The target is a DUF3006 domain-containing protein from Halobacteria.

Target sequence: MSTETYRGVLDRFEGDLAVVLLEQDAKTVDDIAVEREKLPSEGHHRDAIFTVELENDTLKNITYRPQETTTRSDEAQSRFDQLSERPQNNDDQ

Starting nanobody, numbered sequentially along the chain: EVQLVESGGGLVQTGDSLRLSCAASGSTSGISLMAWFRQAPGKQRELVARVIGETDTKYADFAKVRFTISRDTAKQTVYLQMSSLRPEDTAVYYCAVLANVRLYWGQGTQVTVSS

In silico complex, binder last:
């Protein structure tokens, strides 16, 4: 009845267990463990983003978000490029 | 909410056997998976073996022949029988339990295998 939805980020594997950090309002609010076989195969990589649905401590659904994963990675690289001195041939505003 | 107590570690000689035990207590009704991990100095923690239910077992390659995981569901206790121990098996052995989405870890028990 009371299902909570979170943004999840793959943190690491502990053997066959995926540790996924749960976020709300851009803050990590919890972490969970999910069997590797229950994790969508496209998300078996660093910083993969998911939608996680929980009812209490029971996993109801976990879905890989490829567009969110790509956008977050691109934003981090762009911020790093802006903070670092870049070669002069790629200076966009 | 789940407490884990490991025991059975110690100093042994190459070729010896050891049996590790891990008893789970507290809110144990949601436990689906029990496992043993190990961590040698300077290395990452690695899975040794895990059991789902009572009979669905999986082993790391280095453990397949020499180690046996088993579970006593009535006692909520998981065991690791280790045989033909070698110096490279020296590590802290950790019990781990998955209850719903919550992963619990024991404090670890040291196993030291001398030449």
């Amino acid at each position: 009845m009371s299902t909570e939805t979170y943004r999840g980020v793959l943190d690491r594997f502990e053997g066959d267990l995926a540790v996924v950090l749960l976020e709300q309002d851009a803050k990590t609010v919890d972490d969970i463990a999910v069997e590797r076989e229950k994790l969508p195969s496209e998300g078996h990589h660093r910083d993969a983003i998911f939608t996680v649905e929980l009812e209490n401590d029971t996993l109801k659904n976990i879905t890989y978000r490829p567009q969110e994963t790509t956008t977050r990675s691109d934003e981090a690289q762009s911020r790093f490029d802006q903070l670092s001195e870049r070669p002069q041939n790629n200076d966009d505003q | 909410e789940v407490q884990l107590v490991e025991s059975g570690g110690g100093l042994v000689q190459t070729g010896d056997s050891l049996r590790l035990s891990c008893a789970a207590s507290g809110s144990t009704s949601g436990i689906s998976l029990m496992a043993w991990f190990r961590q040698a100095p300077g290395k990452q923690r690695e899975l040794v073996a895990r059991v789902i239910g009572e009979t669905d077992t999986k082993y790391a390659d280095f453990a397949k022949v020499r180690f046996t995981i088993s579970r006593d569901t009535a006692k909520q206790t998981v065991y690791l029988q280790m045989s033909s121990l070698r110096p490279e098996d020296t590590a802290v052995y950790y019990c781990a339990v998955l209850a719903n989405v919550r992963l619990y870890w024991g404090q670890g028990t040291q196993v030291t295998v001398s030449s």

Every structure and change in binding described here is predicted, not measured.

## Variant 1: L33→G and I52→R

The binder's L33, in CDR1, rests against target L17, while I52 in CDR2 only grazes target E35. According to the prediction, mutating them to glycine and arginine makes the binder much worse at holding the target.

No reliable pose emerges. Losing the leucine pairing could be costly, but the arginine may share the blame. The starting design remains the parent, the sequence on which the next variant is built.

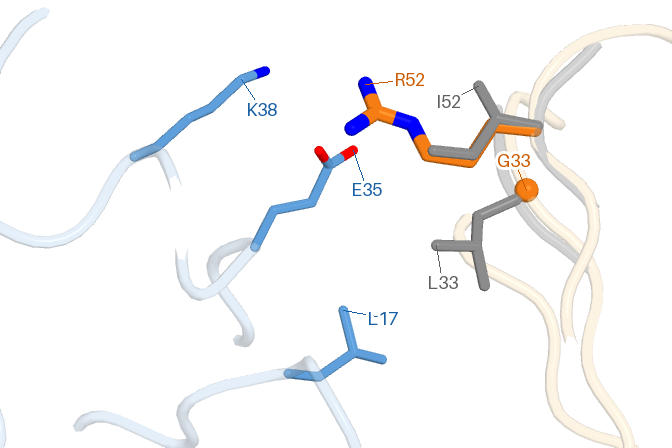
L33→G and I52→R on the parent's pose, with old side chains gray, new ones orange, and target L17, E35 and K38 blue. Here and below, any dashes link polar atoms that lie close in one sampled model; the text counts only contacts that most of the models share.

## Variant 2: K58→Y and V101→L

K58 in CDR2 forms a salt bridge with target D16. V101 in CDR3 nestles among target I32, D57 and L59, and its backbone hydrogen-bonds to those of target A33 and D57. Computationally, the double mutant binds far less favorably than the parent.

Its placement is uncertain. Tyrosine gives up the charge and leucine reshapes a nonpolar contact, so either could be responsible.

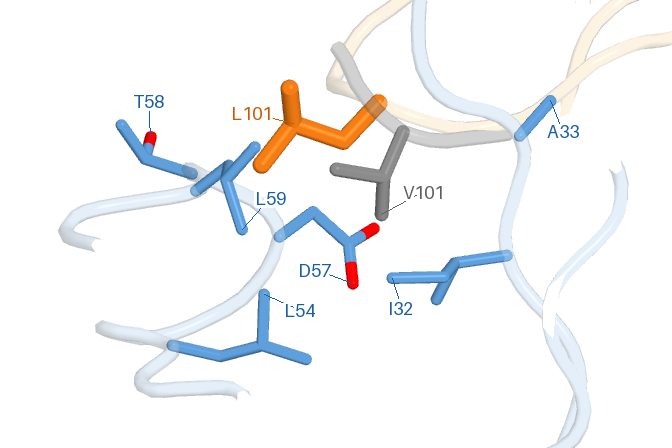
V101→L on the parent's pose, among target I32, A33, L54, D57, T58 and L59.

## Variant 3: K58→N and V101→F

Here the lysine paired with target D16 becomes a neutral amide, and the valine beside target I32 and L59 becomes aromatic. With these mutations, affinity is expected to decrease.

The model finds no convincing pose. The setback is smaller than with the previous pair despite phenylalanine's bulk, so size at binder position 101 cannot be the whole story.

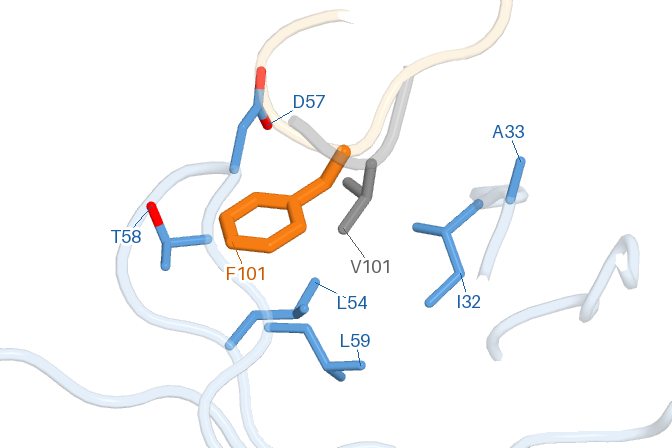
V101→F overlaid on the parent's pose, with target I32, A33, L54, D57, T58 and L59.

## Variant 4: S32→D and V101→T

S32 in CDR1 brushes target E35, and V101 sits against the target's nonpolar I32 and L59. Checked in silico, aspartate and threonine at these positions look like a major downgrade.

There is no trustworthy structure to inspect. Aspartate might repel target E35, while threonine, though shaped like valine, would bring a hydroxyl into greasy surroundings.

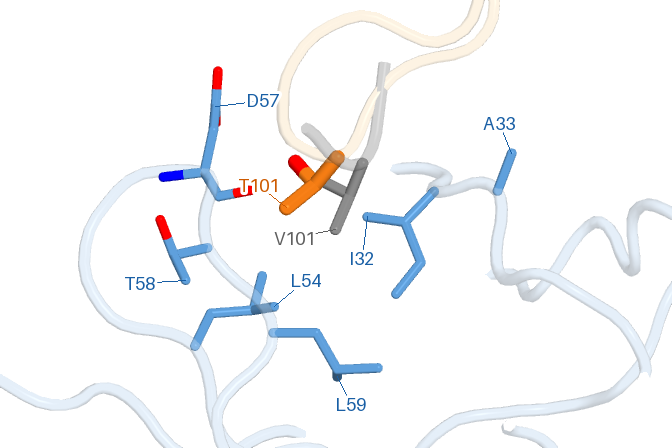
V101→T in the parent's pose, near target I32, A33, L54, D57, T58 and L59.

## Variant 5: V101→I

This mutation adds one carbon to the valine that meets target I32, D57 and L59. The variant's predicted grip on the target is far looser than before.

Even this conservative change leaves the pose unresolved. Since nothing else is mutated, it suggests that the site needs a particular shape as well as hydrophobicity.

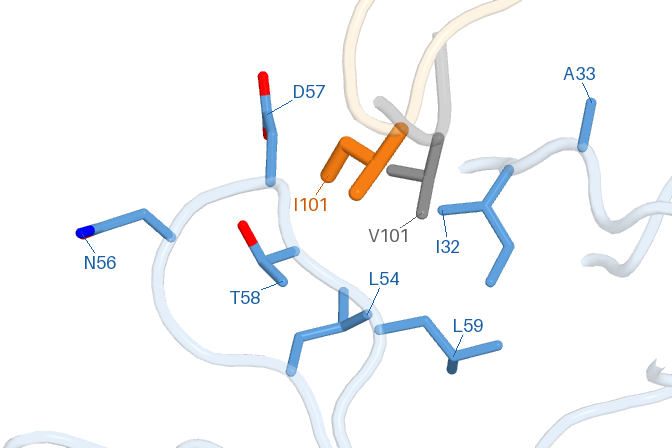
V101→I on the parent's pose, with target I32, A33, L54, N56, D57, T58 and L59.

## Variant 6: R50→N and N100→L

R50 in CDR2 makes glancing contact with target D16, and N100 in CDR3 lies against target D57. The prediction has this pair of mutations making the binder much worse at holding on.

No dependable pose results. One mutation removes a positive charge near an aspartate, and the other puts a hydrocarbon beside one. Both plausibly suit this acidic surface poorly.

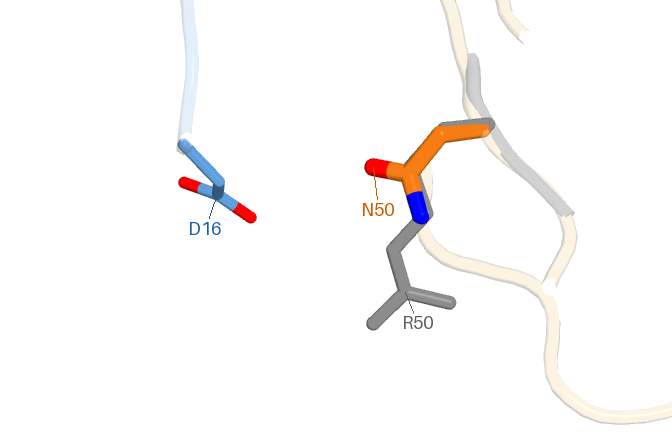
R50→N superimposed on the parent's pose, beside target D16.

## Variant 7: S32→Q and N100→P

The binder's S32 just reaches target E35, while N100 leans on target D57. In the computation, a binder carrying glutamine and proline here compares very unfavorably with the parent.

The model cannot place it with confidence. Proline restricts the backbone and could distort CDR3 right beside V101's hydrogen bonds, though its effect cannot be separated from glutamine's.

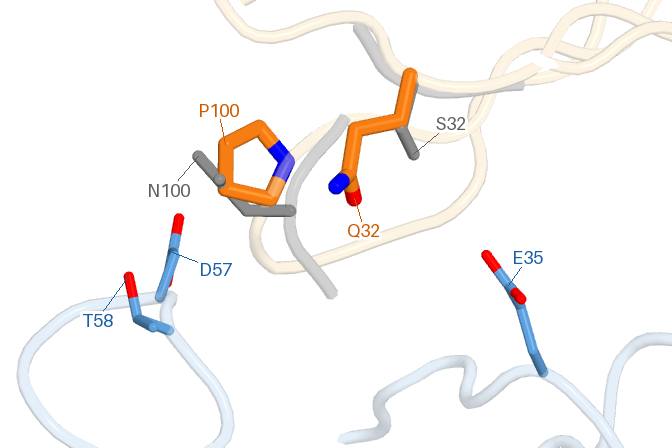
N100→P and S32→Q on the parent's pose, with target E35, D57 and T58.

## Variant 8: L98→Y

L98 in CDR3 touches the small target residue A33. With tyrosine in its place, predicted affinity drops sharply.

The new contacts cannot be read reliably. A rigid ring may fit poorly beside target A33, whose backbone also helps anchor the binder's V101.

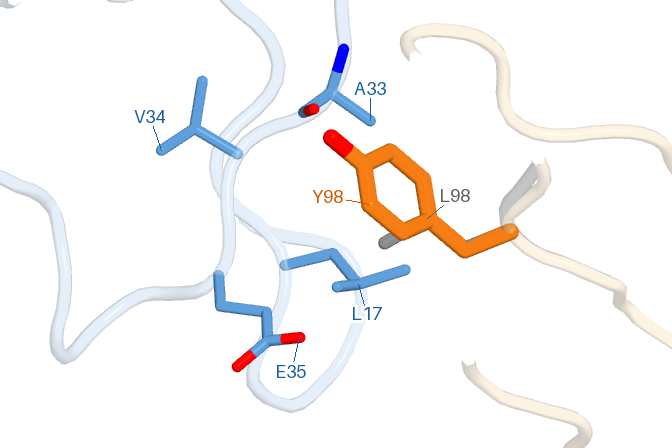
L98→Y overlaid on the parent's pose, near target L17, A33, V34 and E35.

## Variant 9: S32→V

This time the serine skimming target E35 changes alone. Tested in silico, valine looks like a big step down.

No clear pose survives, and so faint an original contact hardly explains the loss. Perhaps the serine's hydroxyl, or its influence on the shape of CDR1, matters.

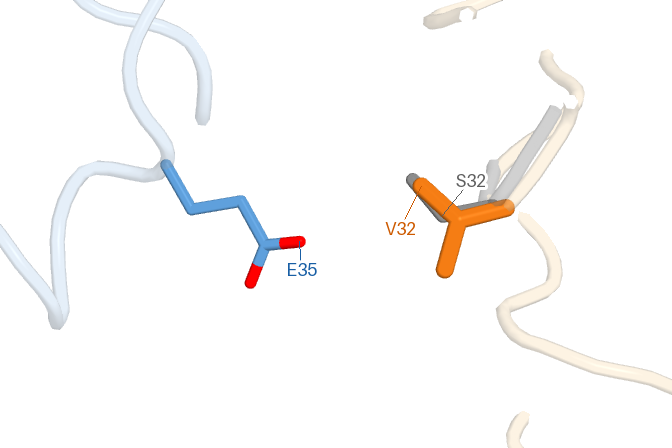
S32→V in the parent's pose, next to target E35.

## Variant 10: S32→G and L103→S

S32 sits at the fringe of target E35, and L103 in CDR3 lies across target L17 and A33. With both side chains cut back, the modelled grip is much looser than before.

The binding arrangement is uncertain. Serine probably cannot cover the nonpolar patch as leucine does, and glycine may also make CDR1 floppier. The parent is still the starting design.

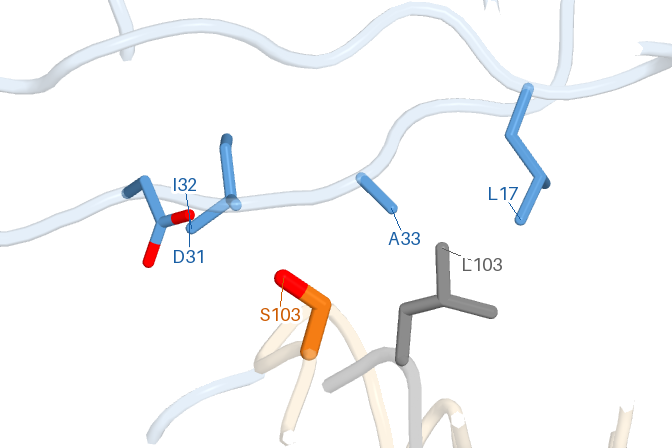
L103→S with target L17, D31, I32 and A33.

## Variant 11: T55→G

T55 in CDR2 has no lasting contact with the target. According to the prediction, replacing it with glycine makes the binder better at holding the target.

G55 makes no consistent contact either, so the contacts don't explain the gain. Glycine allows backbone angles that threonine resists and may let the loop settle more comfortably. This variant becomes the parent.

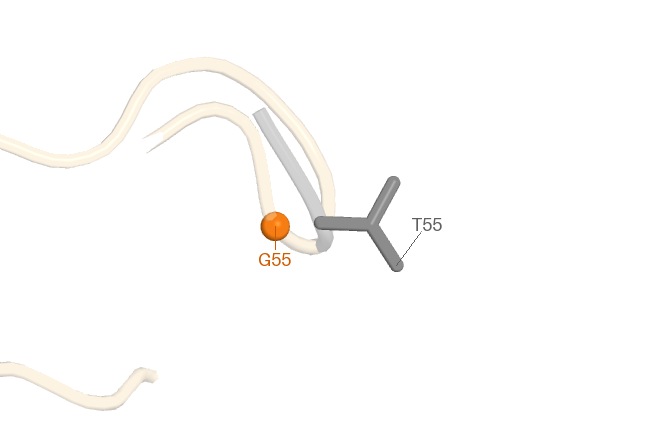
T55→G, with no target residue near enough to draw.

## Variant 12: N100→T

In the parent, which now carries G55, N100 still rests on target D57. Computationally, the threonine variant binds far less favorably.

It yields no credible pose. Threonine is polar too, so polarity alone appears insufficient. Its branching near the backbone or its lack of an amide may be the problem.

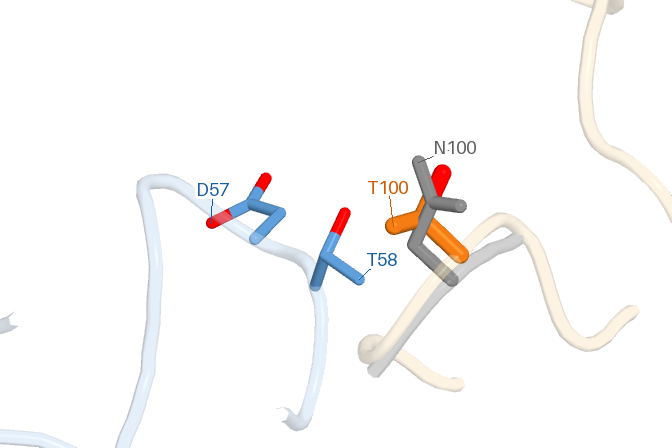
N100→T on the parent's pose, beside target D57 and T58.

## Variant 13: L98→V

This mutation shortens the leucine touching target A33 while keeping it nonpolar. With valine here, affinity is expected to fall steeply.

The pose is again in doubt. Valine may not reach far enough, which together with the tyrosine result suggests a narrow preference for leucine's size and shape.

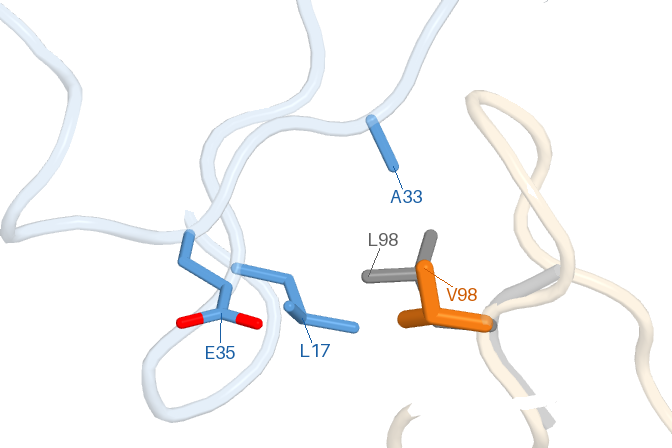
L98→V superimposed on the parent's pose, with target L17, A33 and E35.

## Variant 14: L98→P

The same leucine over target A33 now becomes proline, whose side chain loops back onto the backbone. The in silico check points to a severe downgrade.

The model settles on no firm placement. Proline likely sacrifices leucine's reach and may also bend the approach to binder residues 100 to 103. The parent keeps L98.

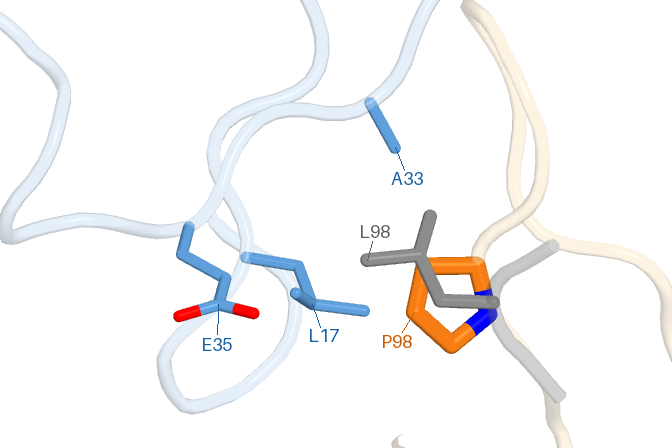
L98→P in the parent's pose, near target L17, A33 and E35.

## Variant 15: I52→V and N100→Q

I52, which grazes target E35, loses a carbon, and N100, against target D57, gains one. The variant's predicted grip is tighter than before.

V52 still only brushes target E35. Q100 keeps the contact with target D57 and adds a hydrogen bond to target T58, probably because its amide reaches farther. That is an appealing explanation, but neither mutation is tested alone. Both join G55 in the new parent.

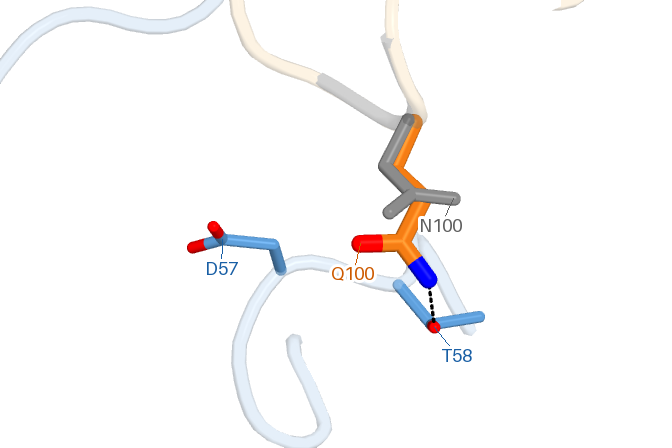
N100→Q beside target D57 and T58.

## Variant 16: R50→T and L103→R

R50 lightly touches target D16, and L103 covers target L17 and A33. By the prediction, threonine and arginine here leave the binder much worse at holding the target.

The new contacts look attractive. T50 settles against target D16, and R103 touches target L17, V19 and A33 while forming salt bridges with target E14 and D31. Binder S32 gains a hydrogen bond to target E35, and binder L98 reaches target L17.

However, R103 also sits near the target's positive R12, and target E14 loses both its salt bridge with framework R45 and its contact with framework W105. The arginine may be disrupting more than it adds, although T50 could contribute. Neither is kept.

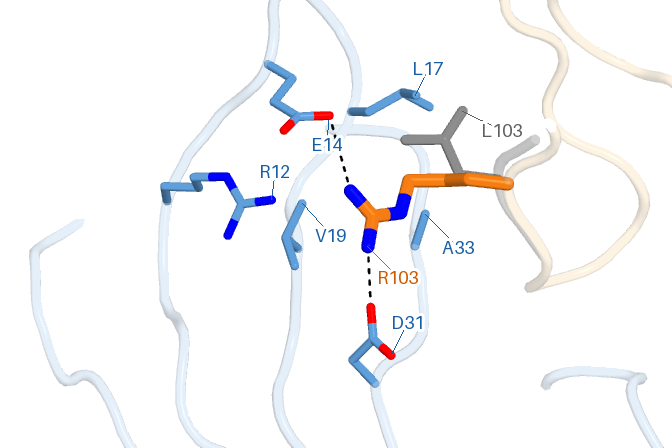
L103→R among target R12, E14, L17, V19, D31 and A33.

## Variant 17: R102→Y

R102 in CDR3 forms salt bridges with target D30 and D57, lies against the latter, and hydrogen-bonds to the backbone of target D31. Computed binding for the tyrosine variant compares unfavorably with the parent's.

The binder adopts a different pose, with Y102 touching target V9 and hydrogen-bonding to target E23. A neutral ring cannot replace the salt bridges, which probably help fix the original orientation.

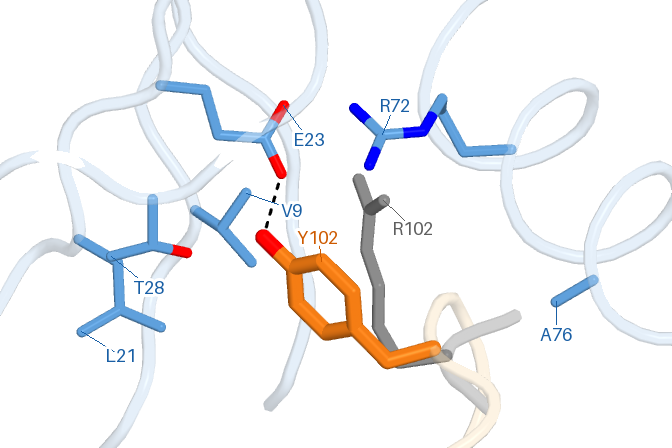
R102→Y with the parent laid onto the new pose, showing target V9, L21, E23, T28, R72 and A76.

## Variant 18: Q100→P and V101→L

Q100 touches target D57 and hydrogen-bonds to target T58, while V101 tucks against target I32 and L59 and pairs with the target's backbone. With both mutated, predicted affinity decreases greatly.

The pose changes. P100 meets target D47 and makes a backbone hydrogen bond with target S73, and L101 lies against target V9, D47, I49 and R72. The move suggests that the altered loop no longer suits its original site.

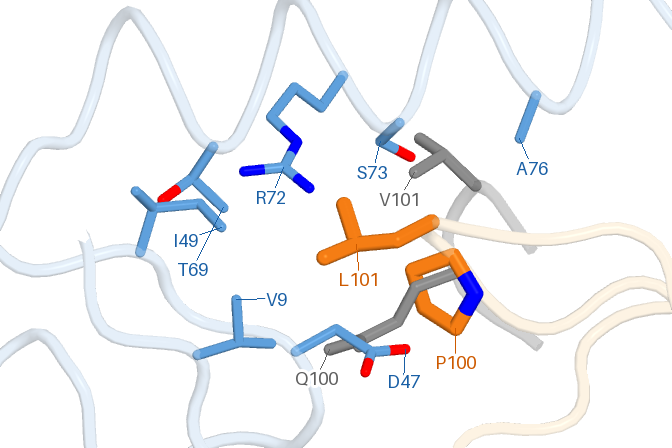
Q100→P and V101→L with the parent laid onto the new pose, showing target V9, D47, I49, T69, R72, S73 and A76.

## Variant 19: V101→I

Isoleucine again replaces the valine beside target I32, D57 and L59, now in a parent carrying V52, G55 and Q100. Checked in silico, it looks like a downgrade, though a milder one than in variant 5.

I101 keeps those neighbors and also reaches target L54. Its backbone hydrogen bond to target A33 survives, but the one to target D57 disappears, and binder R102 no longer lies against that aspartate. The extra carbon seems to nudge the loop out of position, so valine stays.

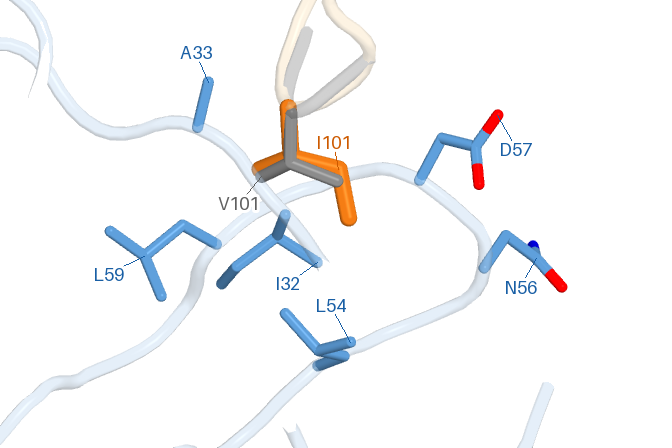
V101→I among target I32, A33, L54, N56, D57 and L59.

## The resulting design

The best design is variant 15, carrying I52→V, T55→G and N100→Q. It is predicted to bind far better than the starting nanobody, with moderate confidence in the modelled interface.

Its sequence: EVQLVESGGGLVQTGDSLRLSCAASGSTSGISLMAWFRQAPGKQRELVARVVGEGDTKYADFAKVRFTISRDTAKQTVYLQMSSLRPEDTAVYYCAVLAQVRLYWGQGTQVTVSS

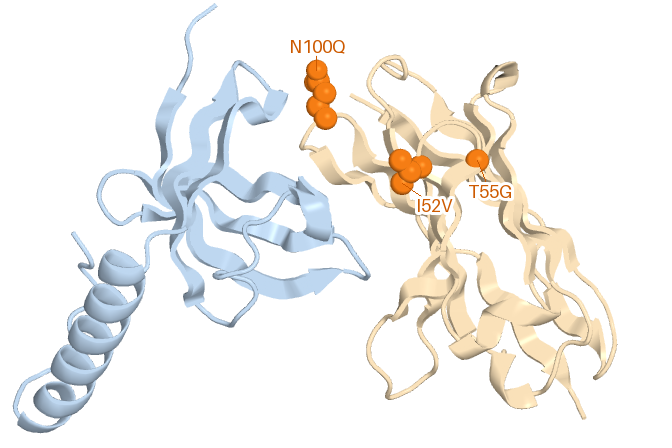
The whole final complex, with the target pale blue, the binder pale orange and side chains that differ from the start as orange spheres.

## What this target wants

The predictions favor a CDR3 that pairs with the target's backbone, fits its nonpolar patches closely and complements the surrounding acids. That means valine at 101 against target I32 and L59, arginine at 102 between target D30 and D57, and leucines at 98 and 103 over target A33. At 100 they favor an amide, with glutamine reaching target T58 in the best design.

That design also retains a ring of supporting contacts: binder L33 on target L17, binder K58 paired with target D16, and framework F37, R45, L47 and W105 around target E14 and G15. These residues are never mutated alone, and the framework ones not at all, so their individual worth is unknown. Away from the main contacts, the predictions favor glycine at binder position 55 and serine at 32, and accept valine at 52.

They argue against enlarging V101 even slightly, resizing L98, removing R102's charge or putting proline at 98 or 100. They also warn against chasing new contacts at the expense of existing ones, especially the binder's hold on target E14 and its backbone hydrogen bond to target D57.